Client: Which surface of my target, lactoylglutathione lyase from Bacilli, does this 63-residue minibinder cover?

Target: MVYIIQKLGQVMLYVNDQAGAVSFWTEKAGFVVIAEEDHGQGMRSIEIAPAAQSATTLVLHNKELVAKMSPELNLGTPSLMFFADDVERLYAEFTEKGITVGELVDLPMGKVFNFADDEGNYFAVLEKN

Starting binder: NNLTPEEQEEYSRVTLKLIDGFMKKIAKQLAELDEEDEESITRVKTSIHLLQTLIEILDYLLN

Predicted structure:
């Protein structure tokens, strides 16, 4: 039996509009839905990732329902850094799709930019080749 | 990280310079901020979040 942590498996994202968030991440950001689960009492979880075989996934939860069930839980968006190998092309694609993006910055290790989802939550993308 | 000491120092210096530039940019954006203009607000938000990202990258480079 293994006692150690093996990987970061899931990160929870708490959103006001789950259907809208699924649409943003899949239609604009290029993610895919991995799984959907109904936990009862209106509690749905929708697991998304850049690809079906991704080691780490994001799980969309309804913020209002979670706040009701767990009023002391921190529902803030965590600081997430995504990696991509052609950040300049990705930046152009996100811009074309109308995603709110910050400035594309050249760092010595690669390009970086931030983007926002439809609810104003921000994420970073760092070039990693 | 797998950077040589020279690369680590150079990359940190470049990142610090970018941080300084963004701090000046944010100050200007705040001086021009129009709370009734969503685009004005968005420009400040995007700059602040990118600054946060640059600071996180610098912290990585220094450790």

Consultant: Two binder helices lie across target strands bearing M81, V105, L107, N114 and Y122, and loops bearing E103, P108 and M109. Every structure and effect here comes from computational prediction, not measurement.

Client: What does L18G do in the first helix?

Consultant: The modelled chance of binding stays about the same. Binder L18 rests on target V105, but the glycine mutant cannot be placed reliably, so contacts don't explain this. The start remains the running best.

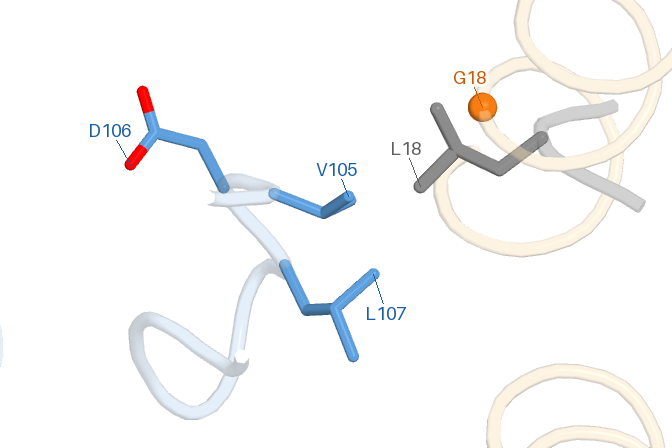
L18G near target V105, D106 and L107, with the old side chain gray, the new orange and the target's residues blue. Dashes in these pictures mark polar contacts in a single prediction; the discussion ignores those that don't recur across predictions.

Client: And Q52Y with E56N, in the second helix?

Consultant: The model sees little difference. Both original residues graze target S79; tyrosine still does, while asparagine has no stable contact. Neither mutation is kept.

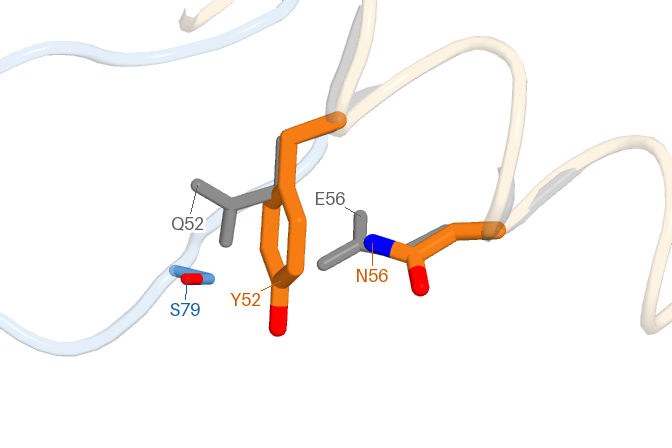
Q52Y and E56N beside target S79.

Client: How about T46I with H49W?

Consultant: This mutant is less likely to bind, by the model, and is dropped. Binder T46 lies against target G102 and Y122, while binder H49 touches Y122 and makes a backbone hydrogen bond with target N114. The mutant's placement is uncertain, and neither mutation can be blamed alone.

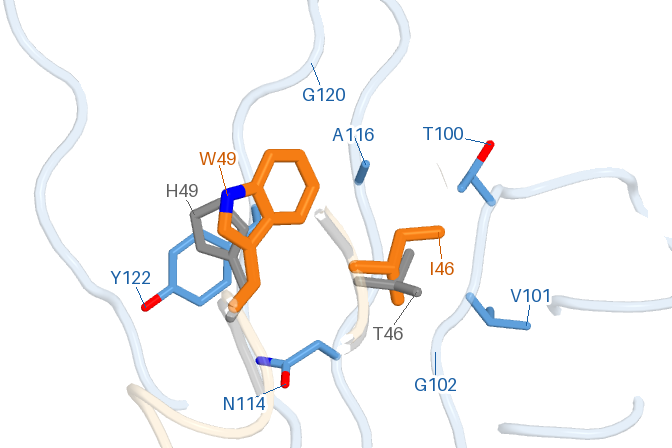
T46I and H49W around target G102, N114 and Y122.

Client: What about T46W with H49V?

Consultant: Predicted binding is about as likely, so the start stays. Tryptophan spreads over target T100 through G102, N114, F115 and Y122; valine touches N114 and Y122 without histidine's hydrogen bond. Binder L18 and F22 lose their packing, so gains on one helix may be offset on the other.

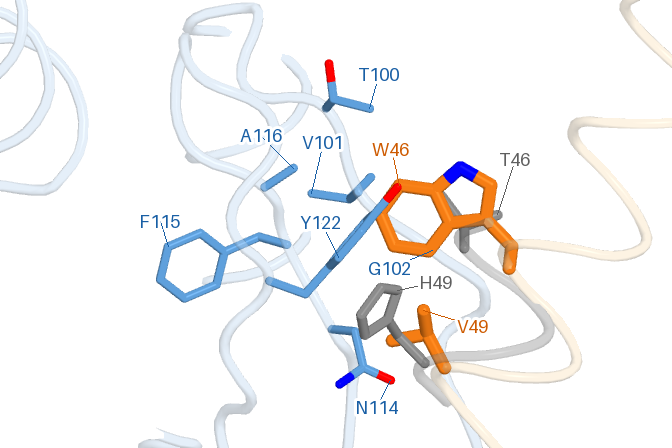
T46W and H49V with target T100, N114, F115 and Y122.

Client: What happens with E56Q?

Consultant: The prediction hardly moves, and it isn't kept. Either side chain only brushes target S79, suggesting that the charge matters little here.

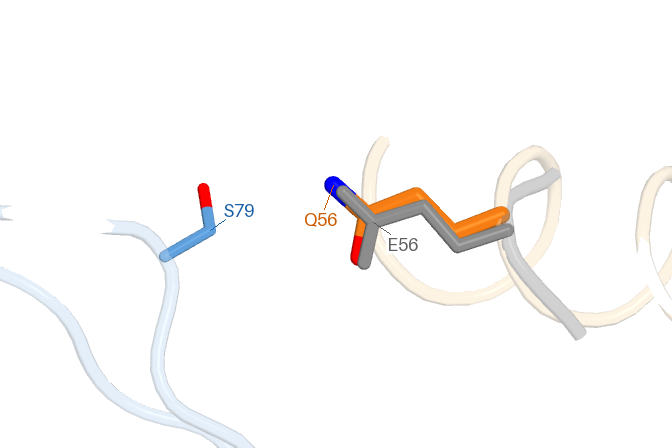
E56Q next to target S79.

Client: And L54G with I57E?

Consultant: Binding becomes less likely in the model, so both are discarded. Binder L54 and I57 share target L107, and I57 also meets target M81 and M109. No reliable arrangement emerges for the mutant, but removing one hydrophobic side chain and charging another plausibly suits this oily patch poorly.

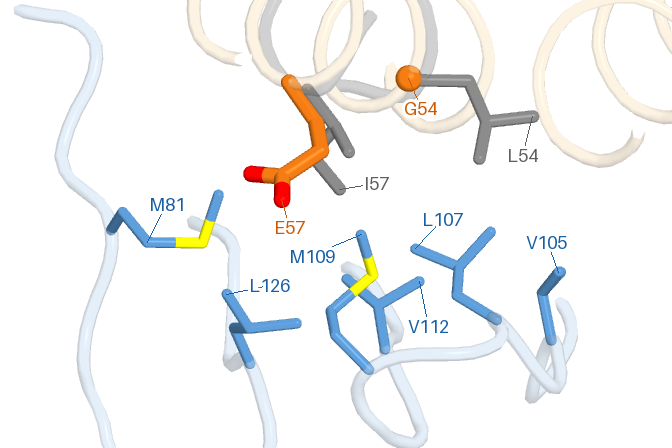
L54G and I57E laid onto the earlier design's pose, near target M81, L107 and M109.

Client: How does K45R fare?

Consultant: It is about as likely to bind, by the model. Lysine skims target Y122; arginine packs against it and hydrogen-bonds to the target's G120 backbone. Those contacts bring no evident benefit, so lysine stays.

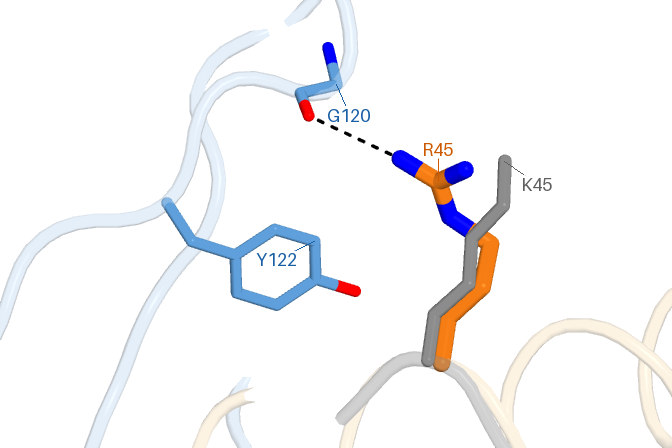
K45R with target G120 and Y122.

Client: And V14Y?

Consultant: The computed outlook is essentially unchanged. Valine touches target P108, and tyrosine adds target L107 and a hydrogen bond to the D106 backbone. The start is still the running best.

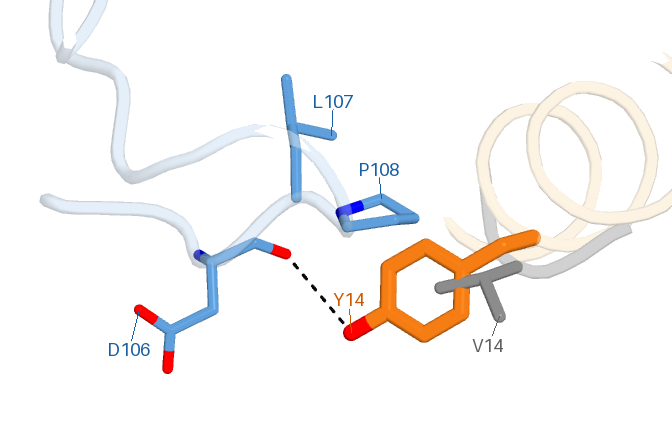
V14Y beside target D106, L107 and P108.

Client: What comes of L18T with G21R?

Consultant: The model finds this mutant far more likely to bind, making it the running best. Binder position 18 shifts from target V105 to L107, and arginine forms a salt bridge with target E103 where glycine had no lasting contact. Binder T46 also takes over from H49 in bonding to target N114, and hydrogen-bonds to target Y122. Charge pairing is an appealing explanation, but neither mutation is isolated.

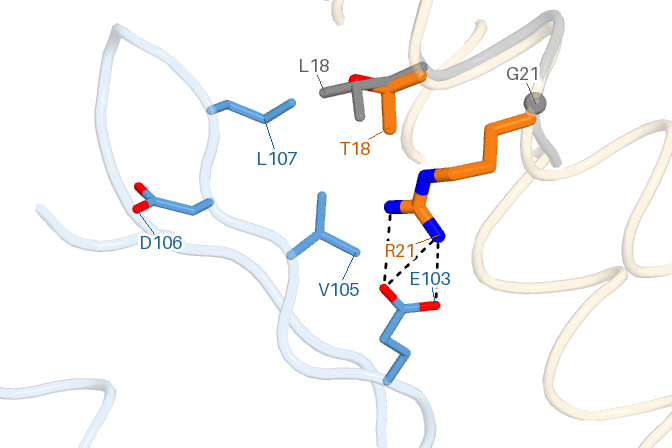
L18T and G21R near target E103, V105 and L107.

Client: On that background, what of V14F with T46Q?

Consultant: They lower the predicted chance of binding and are dropped. Phenylalanine keeps target P108 and adds L107. Glutamine trades threonine's hydrogen bonds with target N114 and Y122 for one to the target's V101 backbone. That trade may be costly, though either mutation could be responsible.

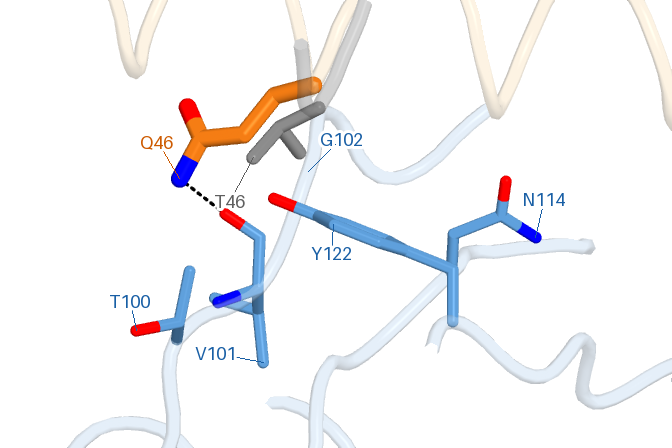
T46Q among target T100, V101, N114 and Y122.

Client: What does L61I do?

Consultant: It makes binding more likely in the model and joins the running best. Both side chains contact target M109, but binder Y60 now meets that methionine while binder I57 leaves it. The different branching may adjust packing at the helix end.

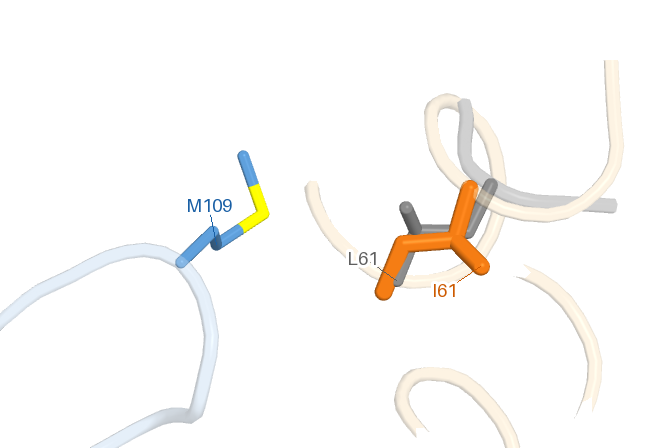
L61I against target M109.

Client: And T18V with T46I?

Consultant: By the model, this mutant is less likely to bind, so both threonines stay. Valine retains target L107. Isoleucine packs broadly, including on target T100 and F115, but loses the hydrogen bonds with target N114 and Y122. Wider contact may not replace polar pairing, though the two mutations aren't separated.

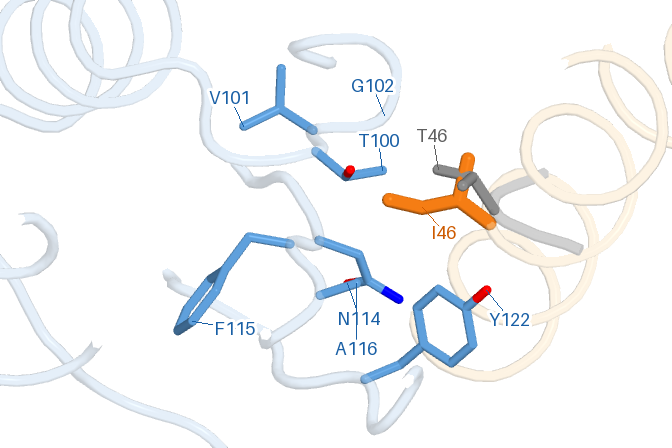
T46I with target T100, N114, F115 and Y122.

Client: How about M23I with L50Q?

Consultant: The pair is predicted to be more likely to bind and becomes the running best. Binder position 23 has no consistent target contact either way. Leucine lay against target E103, F113 and N114; glutamine touches G102, E103 and N114 and hydrogen-bonds to the E103 backbone. An amide may suit that backbone better, but an indirect effect of M23I remains possible.

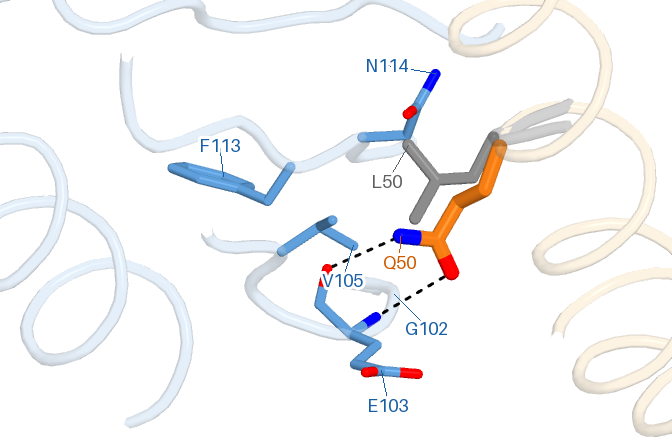
L50Q beside target G102, E103 and N114.

Client: What is the effect of F22Y?

Consultant: The modelled likelihood of binding falls, so phenylalanine stays. Both rings touch target V105, but tyrosine replaces packing on target E103 with a hydrogen bond, and binder Q50 loses its packing there too. The hydroxyl may disturb an already well-partnered glutamate.

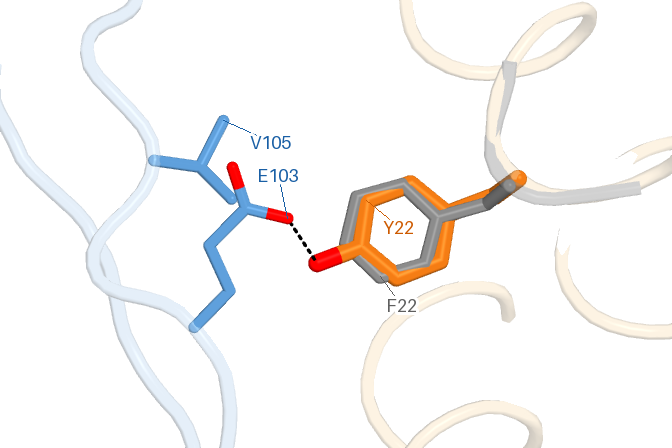
F22Y near target E103 and V105.

Client: And T53Y?

Consultant: That mutant is less likely to bind in the model and is set aside. Threonine hydrogen-bonds to target N114 and touches A124. Tyrosine instead bonds to the target's L80 backbone and contacts M81, F123 and A124, while binder E56 loses a hydrogen bond to target S79. The large ring may unsettle its neighbours.

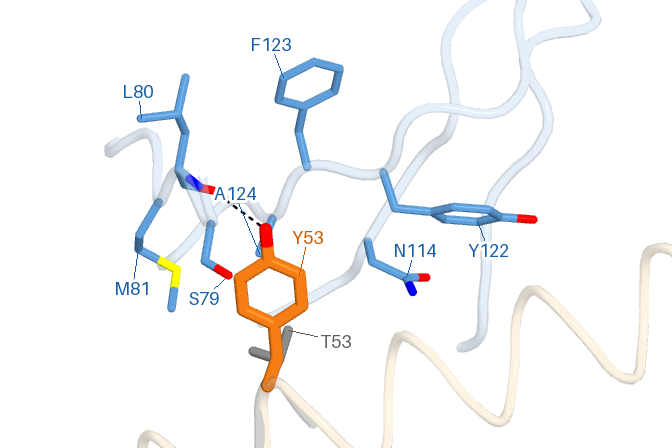
T53Y among target L80, M81, N114 and A124.

Client: What about R21H with I61L?

Consultant: Binding is less likely, the model indicates, and neither is kept. Histidine offers target E103 a hydrogen bond in place of the salt bridge. Leucine still meets target M109, but binder Y60 no longer does. Since this reverses the favorable L61I, histidine's share is unclear.

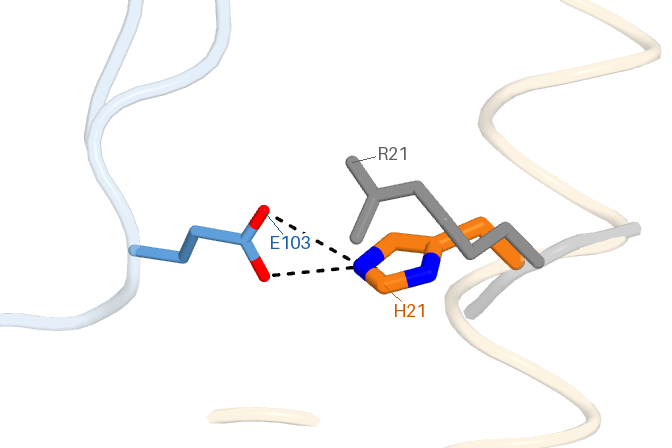
R21H facing target E103.

Client: Which design comes out best overall?

Consultant: The one carrying L18T, G21R, M23I, L50Q and L61I, which the model places confidently and finds far more likely to bind than the start.

Final binder: NNLTPEEQEEYSRVTLKTIDRFIKKIAKQLAELDEEDEESITRVKTSIHQLQTLIEILDYILN

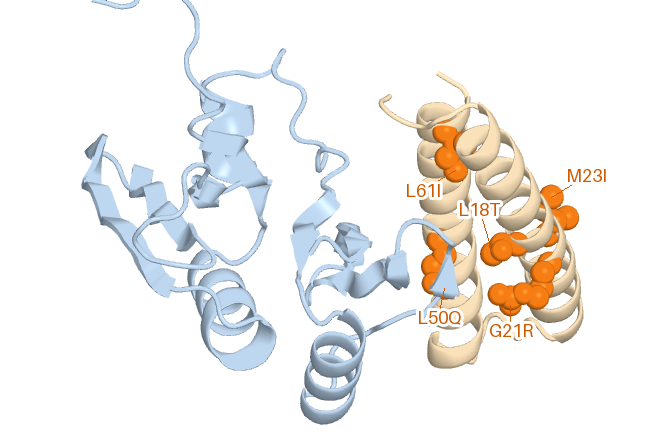
The whole final complex, target pale blue and binder pale orange, with side chains that differ from the start as orange spheres.

Client: What does this target want from a binder?

Consultant: The predictions favor surrounding target E103 with positive binder residues R21 and K25, a nonpolar ring at F22 and a backbone-bonding amide at Q50. They favor small hydroxyl side chains at binder T46 and T53, pairing with target Y122 and N114 respectively. Target M81, L107 and M109 suit hydrophobic cover from binder L54, I57, Y60 and I61, with binder T18 also on L107.

They disfavor tyrosine at binder 22 or 53 and, on evidence from paired mutations, stripping and charging the hydrophobic cover or putting isoleucine or glutamine at 46. Extra contacts alone, as at binder 14 and 45, need not make predicted binding more likely.